# Shaping a minibinder for a DUF3263 protein

Our target is a DUF3263 domain-containing protein from Nocardioides, possibly just one domain of it.

Target sequence: MDLTEHEQAMLAFERRWWRYGATRASAARQRFALGPGEYGAVINSLVERPEALAHDPVLVRRLRRMRATLRLERSERHAA

We start from this 94-residue minibinder: MLTEEEEEEEEKAKKTKEDLLDLFPELADEVEDEEVSQQLLRHIIRLIRAENPEETKKAALAGIKFVLEHLDEILGDPAKQIKALKRIRKILAQ

Predicted structure:
Amino acid sequence: MDLTEHEQAMLAFERRWWRYGATRASAARQRFALGPGEYGAVINSLVERPEALAHDPVLVRRLRRMRATLRLERSERHAA
Amino acid sequence: MLTEEEEEEEEKAKKTKEDLLDLFPELADEVEDEEVSQQLLRHIIRLIRAENPEETKKAALAGIKFVLEHLDEILGDPAKQIKALKRIRKILAQ
């Protein structure tokens, strides 16, 4: 299943959201009308889809690595 | 309410953050070494999380220092190294 234009826009947003506003949450709300929890759930699901990887392999692999690093950081801060 | 000087500092920090968030992920894509890659990604995350000019400046300098210290490990291609150094120089000159 191909990505919709909306889903493609969300991937593009992840490349440069800092250019749209001061915070990721405010930029996502302005652009997609989604709150931080809603946006987080949508983008996390999207990044794991094979269709997203096919659309922008470099970006999606980068995003997956960043998420893995964030999980490690949370684990390390909690264990400390 | 921001003073004229505070507005200037915020603008510089924002531009520095934007420029580095364009550069550092590109570098992370090139890294073969898993440990170096992970550390660079941590610098990216720190920069993303910075909420004020002071935090942004500290995160930026730490990230730039890391990139310079590991440049050969991050970029094997000399042409890419020169391009990255030119971009860093422009960012530091702002």

The site is helical, comprising the target's Trp17, Trp18 and Arg19 and one face of the stretch from Val58 to Glu76. Every structure and binding effect you will meet is computed, not measured. Each variant makes one binder mutation in the current lead, our best design so far.

## 1. p.Ala28Arg

The binder with p.Ala28Arg is predicted to underperform the starting design by a wide margin. Ala28, in helix 1, makes a backbone hydrogen bond to the target's Arg65. With arginine, the complex cannot be modelled reliably, perhaps because a long, positive side chain suits this arginine-rich patch poorly.

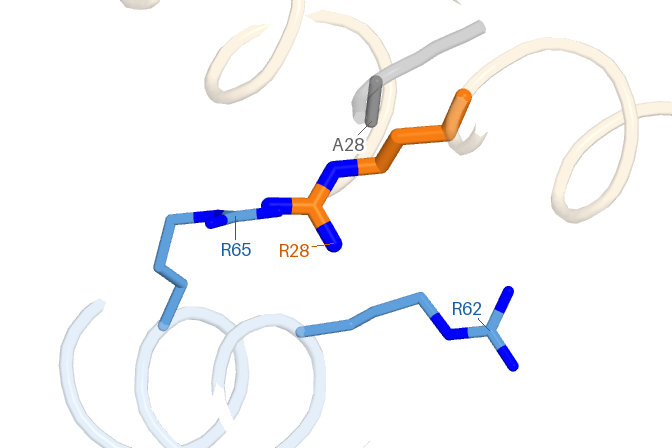
Here is p.Ala28Arg near the target's Arg62 and Arg65, with the old side chain gray, the new one orange and target residues blue. These views use one predicted model apiece and draw its polar contacts as dashes; a bond that most other predictions lack is treated as absent in the text.

## 2. p.Ser37Ala

Put simply, p.Ser37Ala is expected to leave the binder sticking about as before. Ser37, in helix 2, hydrogen-bonds to the target's Arg65, which alanine only grazes. The binder's Val31 and Glu34 pick up that arginine, possibly compensating. We keep serine.

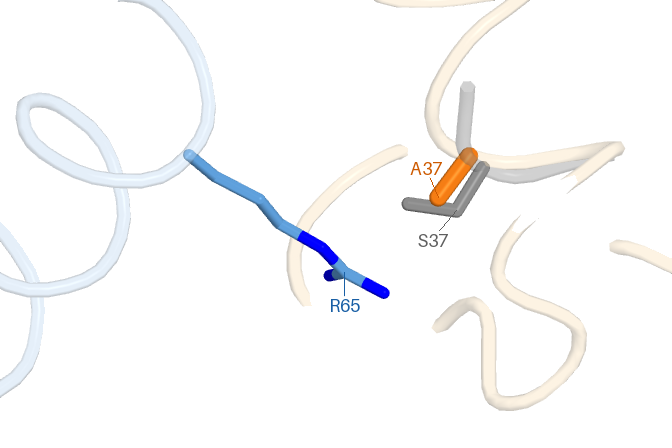
We see p.Ser37Ala beside the target's Arg65.

## 3. p.Leu21Phe

By prediction, p.Leu21Phe likely makes a looser binder than the current lead. Leu21, in helix 1, rests against the target's Trp18. Phenylalanine yields no trustworthy placement, so we can only suspect that its rigid ring fits badly. Leucine stays.

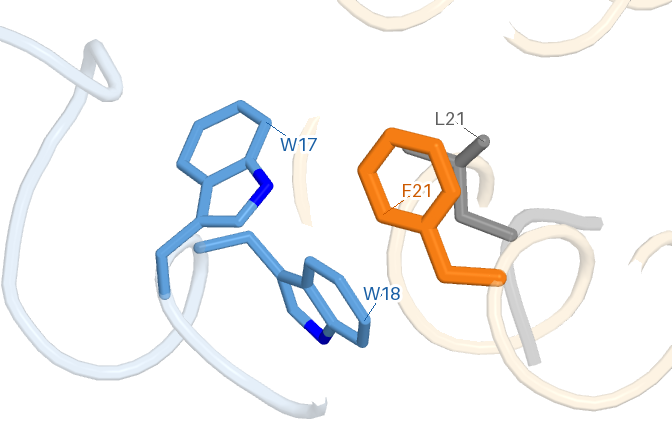
This is p.Leu21Phe with the target's Trp17 and Trp18.

## 4. p.Leu41Asn

Now we make p.Leu41Asn, and the predicted hold becomes much tighter. In helix 2, Leu41 lies against the target's Arg65 and Thr69. Asparagine contacts Met66 and Thr69 instead, hydrogen-bonding to the threonine.

The binder's Ile44 and Ile45 also reach Met66, while its Ala28 and Ser37 lose their bonds to Arg65. A smaller, polar residue apparently lets the helix settle onto the methionine. This becomes the current lead.

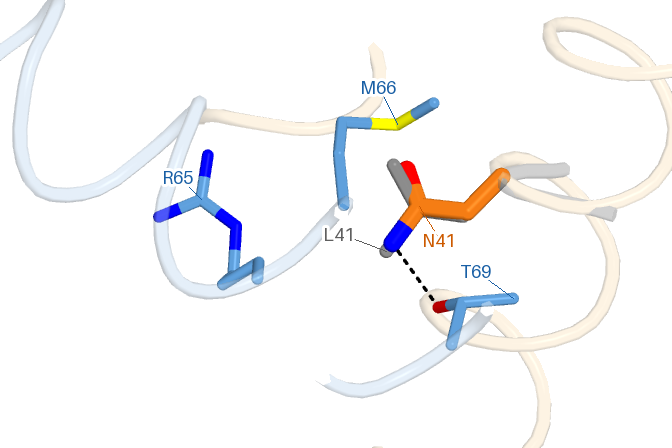
Here p.Leu41Asn sits among the target's Arg65, Met66 and Thr69.

## 5. p.Gln38Thr

Against the current lead, the p.Gln38Thr variant roughly ties on predicted affinity. Gln38, in helix 2, leans on the target's Thr69, whereas the shorter threonine just brushes Thr69 and Leu72. That contact seems to contribute little, and we keep glutamine.

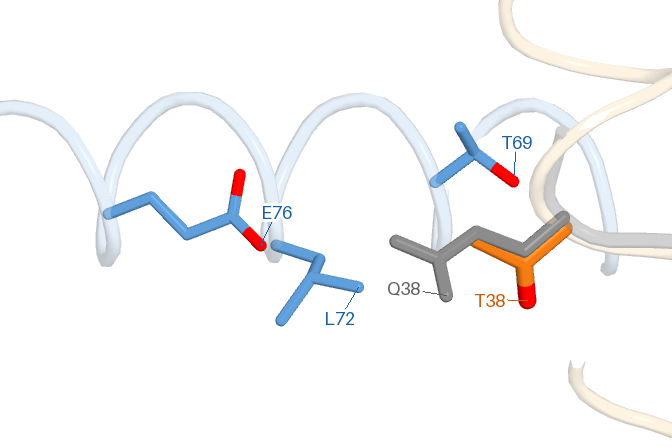
We see p.Gln38Thr with the target's Thr69, Leu72 and Glu76.

## 6. p.Glu18Ile

The binder with p.Glu18Ile is predicted to outbind the current lead. Glu18, in helix 1, originally formed a salt bridge with the target's Arg19, but by now hardly reaches it. Isoleucine nestles against both Trp18 and Arg19, so nonpolar contact plausibly serves better than an idle negative charge. We carry it forward.

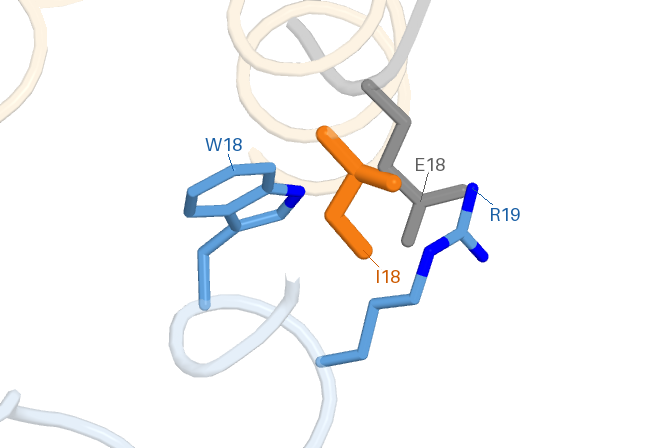
This is p.Glu18Ile beside the target's Trp18 and Arg19.

## 7. p.Pro25Phe

Put simply, p.Pro25Phe makes the modelled binder stick far more tightly. Pro25, in helix 1, contacts only the target's Arg62, while phenylalanine spans Trp18, Arg62 and Met66. Its ring probably fills the space between them, burying nonpolar surface. The binder's Asp29 also gains contact with Val58 and gives up a salt bridge to Arg65. This is our new lead.

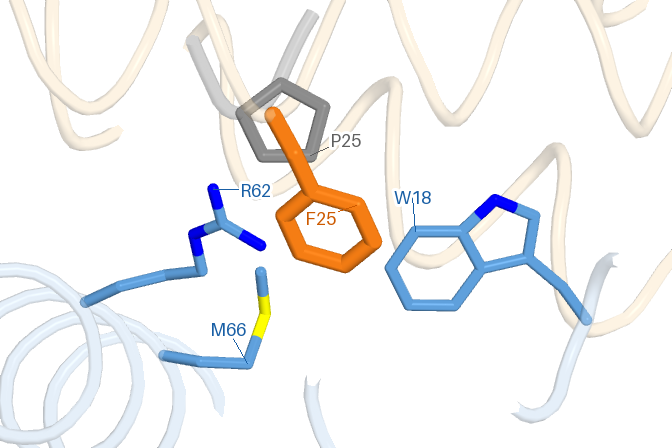
Here p.Pro25Phe is drawn with the target's Trp18, Arg62 and Met66.

## 8. p.Ile48Tyr

Relative to the current lead, p.Ile48Tyr likely gives a much looser binder in the model. Both residues contact the target's Trp17 from helix 2, so the contacts don't explain the drop. Tyrosine may simply be too bulky. Isoleucine stays.

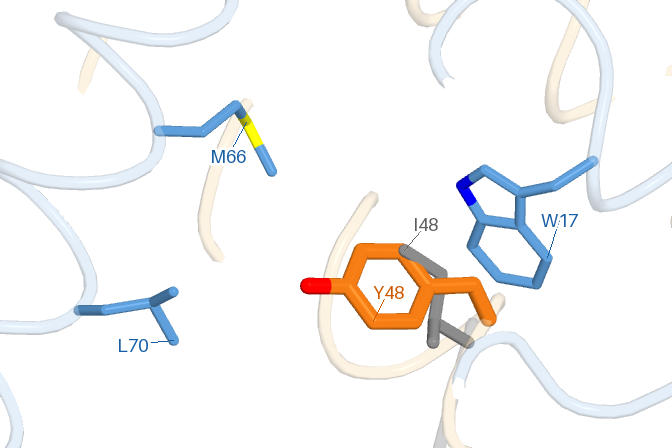
We see p.Ile48Tyr near the target's Trp17, Met66 and Leu70.

## 9. p.Arg42Phe

Next comes p.Arg42Phe, and the predicted hold is essentially unchanged. Arg42, in helix 2, forms a salt bridge with the target's Glu76, while phenylalanine lies across Thr69, Leu72 and Glu73. Elsewhere, the binder's Asp29 bonds to Arg61 and its Glu34 pairs with Arg65. Gains and losses may cancel, and we keep arginine.

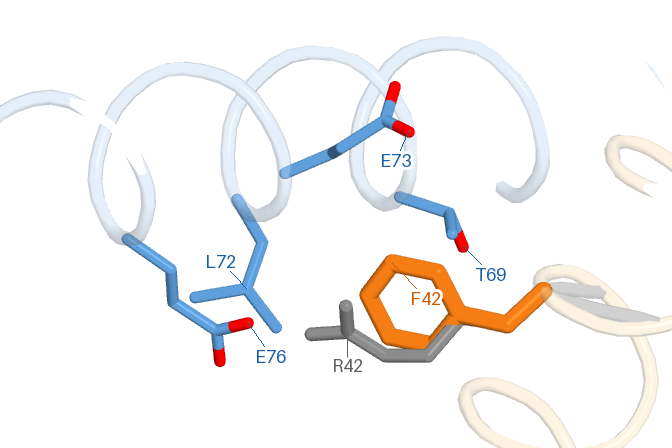
This is p.Arg42Phe with the target's Thr69, Leu72, Glu73 and Glu76.

## 10. p.Ile18Val

Against the current lead, the p.Ile18Val variant comes out about even on computed affinity. Valine preserves both contacts, with the target's Trp18 and Arg19, suggesting that isoleucine's extra carbon is dispensable. The lead is unchanged.

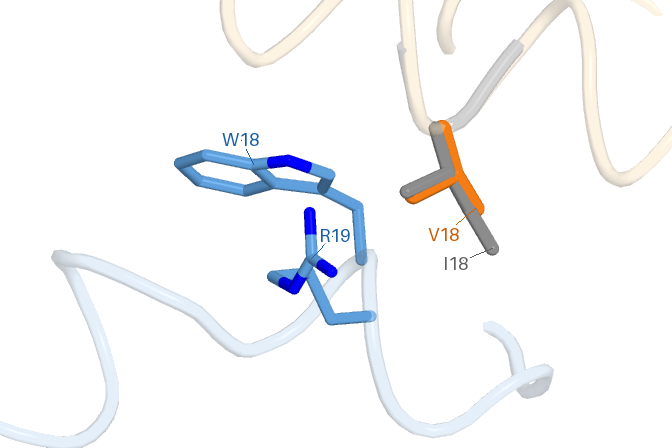
Here p.Ile18Val faces the target's Trp18 and Arg19.

## 11. p.Gln38Tyr

The binder with p.Gln38Tyr is expected to roughly match the current lead. In that lead, Gln38 both touches and hydrogen-bonds to the target's Thr69. Tyrosine covers Thr69 and Leu72 and bonds to Glu76 instead, apparently an even trade. Glutamine remains.

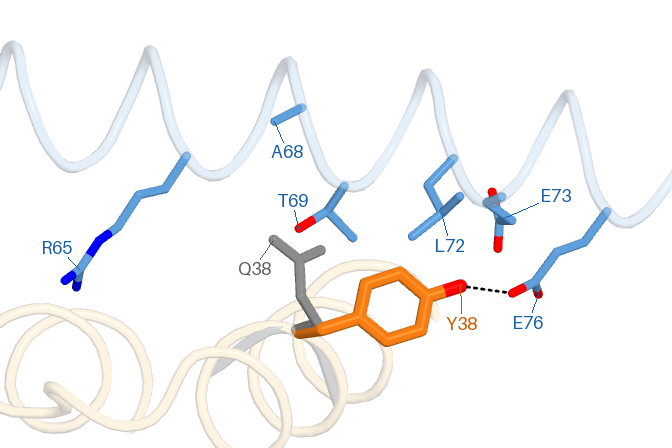
We see p.Gln38Tyr with the target's Arg65, Thr69, Leu72 and Glu76 among the residues drawn.

## 12. p.Ile48Val

Put simply, p.Ile48Val leaves the predicted grip much as it was. Valine still meets the target's Trp17, although the binder's Phe25 loses touch with Met66. This position seems to accept shrinking more readily than added bulk. We retain isoleucine.

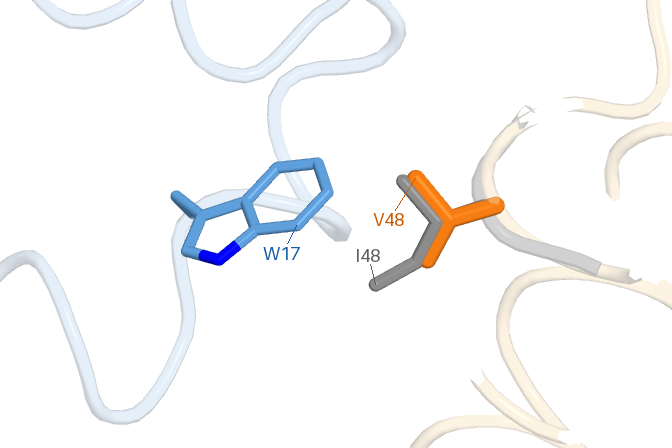
This is p.Ile48Val next to the target's Trp17.

## 13. p.Glu26Arg

In the model, p.Glu26Arg likely makes the binder neither tighter nor looser. Glu26, in helix 1, only skims the target's Arg62. Arginine puts positive charge near the target's Arg19, while the binder's Glu34 gains a salt bridge to Arg65. Any repulsion seems minor or offset, and glutamate stays.

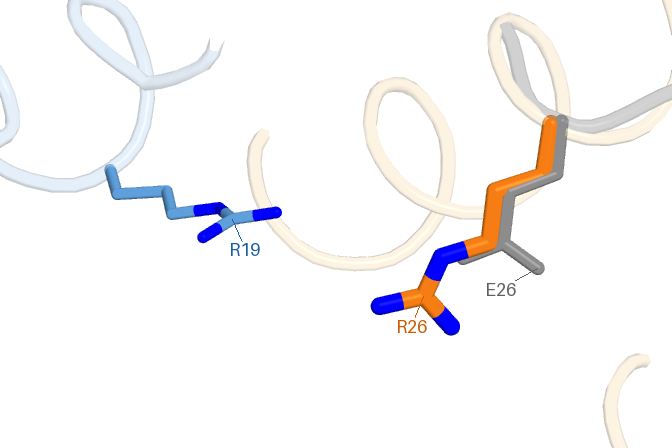
Here p.Glu26Arg appears with the target's Arg19.

## 14. p.Arg42Lys

We turn to p.Arg42Lys, and the predicted hold stays about level. Lysine loses the salt bridge to the target's Glu76, making only glancing contact there and at Thr69. Together with the phenylalanine result, this suggests the bridge is optional. Arginine remains.

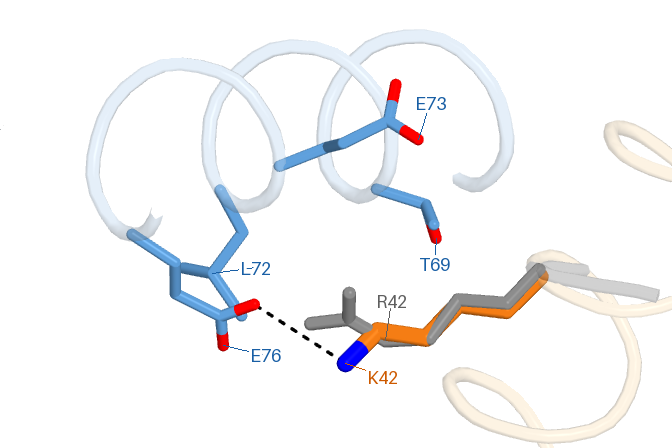
We see p.Arg42Lys near the target's Thr69, Leu72, Glu73 and Glu76.

## 15. p.Ile18Lys

Against the current lead, the p.Ile18Lys variant about ties on predicted affinity. Lysine gives up the target's Trp18 but lies along Arg19, with a backbone hydrogen bond between them. The binder's Val31 also gains a bond to Arg61, and its Glu34 pairs with Arg65.

So position 18 need not be strictly hydrophobic. Shedding glutamate, or laying carbon atoms against Arg19, may be what counts. We keep isoleucine.

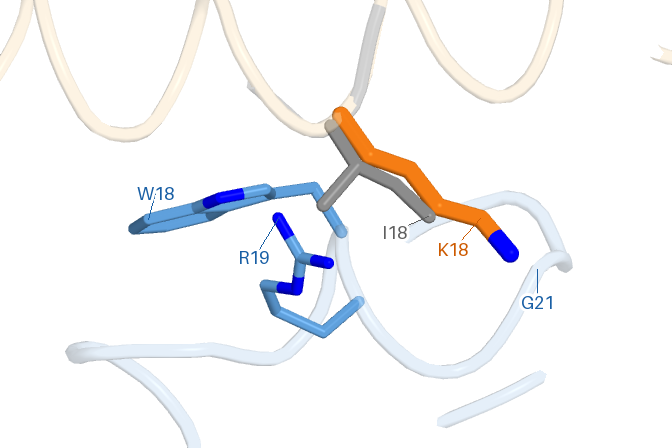
This is p.Ile18Lys with the target's Trp18, Arg19 and Gly21.

## 16. p.Gln38Val

The binder with p.Gln38Val is predicted to perform much like the current lead. Valine cannot make glutamine's hydrogen bond to the target's Thr69, and only grazes Thr69 and Leu72. The binder's Asp29 and Val31 gain bonds to Arg61, and its Glu34 pairs with Arg65. Position 38 again looks permissive, and glutamine stays.

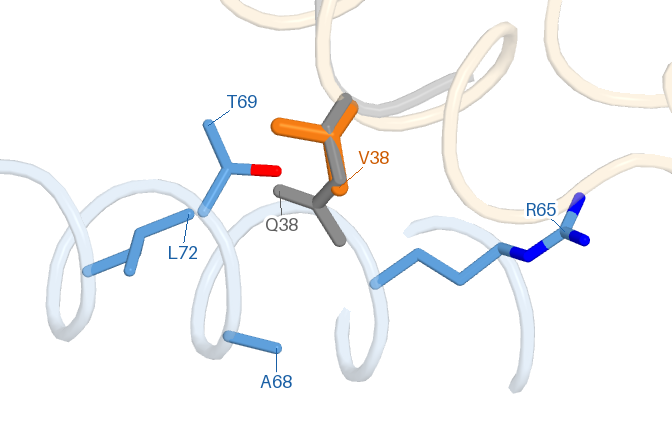
Here p.Gln38Val is shown with the target's Arg65, Ala68, Thr69 and Leu72.

## What this target wants

The best design combines p.Leu41Asn, p.Glu18Ile and p.Pro25Phe. Its interface is modelled confidently, and it is predicted to bind far better than the start.

Final sequence: MLTEEEEEEEEKAKKTKIDLLDLFFELADEVEDEEVSQQLNRHIIRLIRAENPEETKKAALAGIKFVLEHLDEILGDPAKQIKALKRIRKILAQ

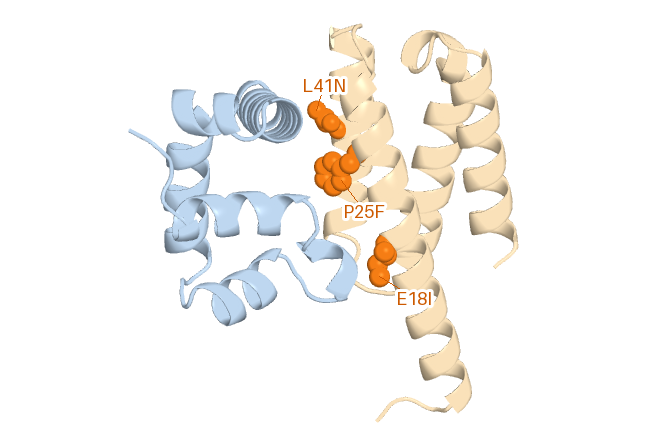
The whole final complex shows the target in pale blue, the binder in pale orange and the changed side chains as orange spheres.

The predictions favor an aromatic ring at binder position 25, bridging the target's Trp18, Arg62 and Met66. They favor small, polar asparagine at 41, bonded to Thr69, with the binder's Ile44 and Ile45 against Met66. Around the target's tryptophans, they favor leucine at 21, isoleucine or valine at 48, and isoleucine, valine or lysine over glutamate at 18.

The binder's Asp22, Asp29 and Arg49 form salt bridges with the target's Arg19, Arg62 and Glu73, respectively, though their worth is untested. Binder positions 26, 37, 38 and 42 tolerate the substitutions tried. The predictions argue against arginine at 28, phenylalanine at 21 and tyrosine at 48, all places where extra bulk appears unwelcome.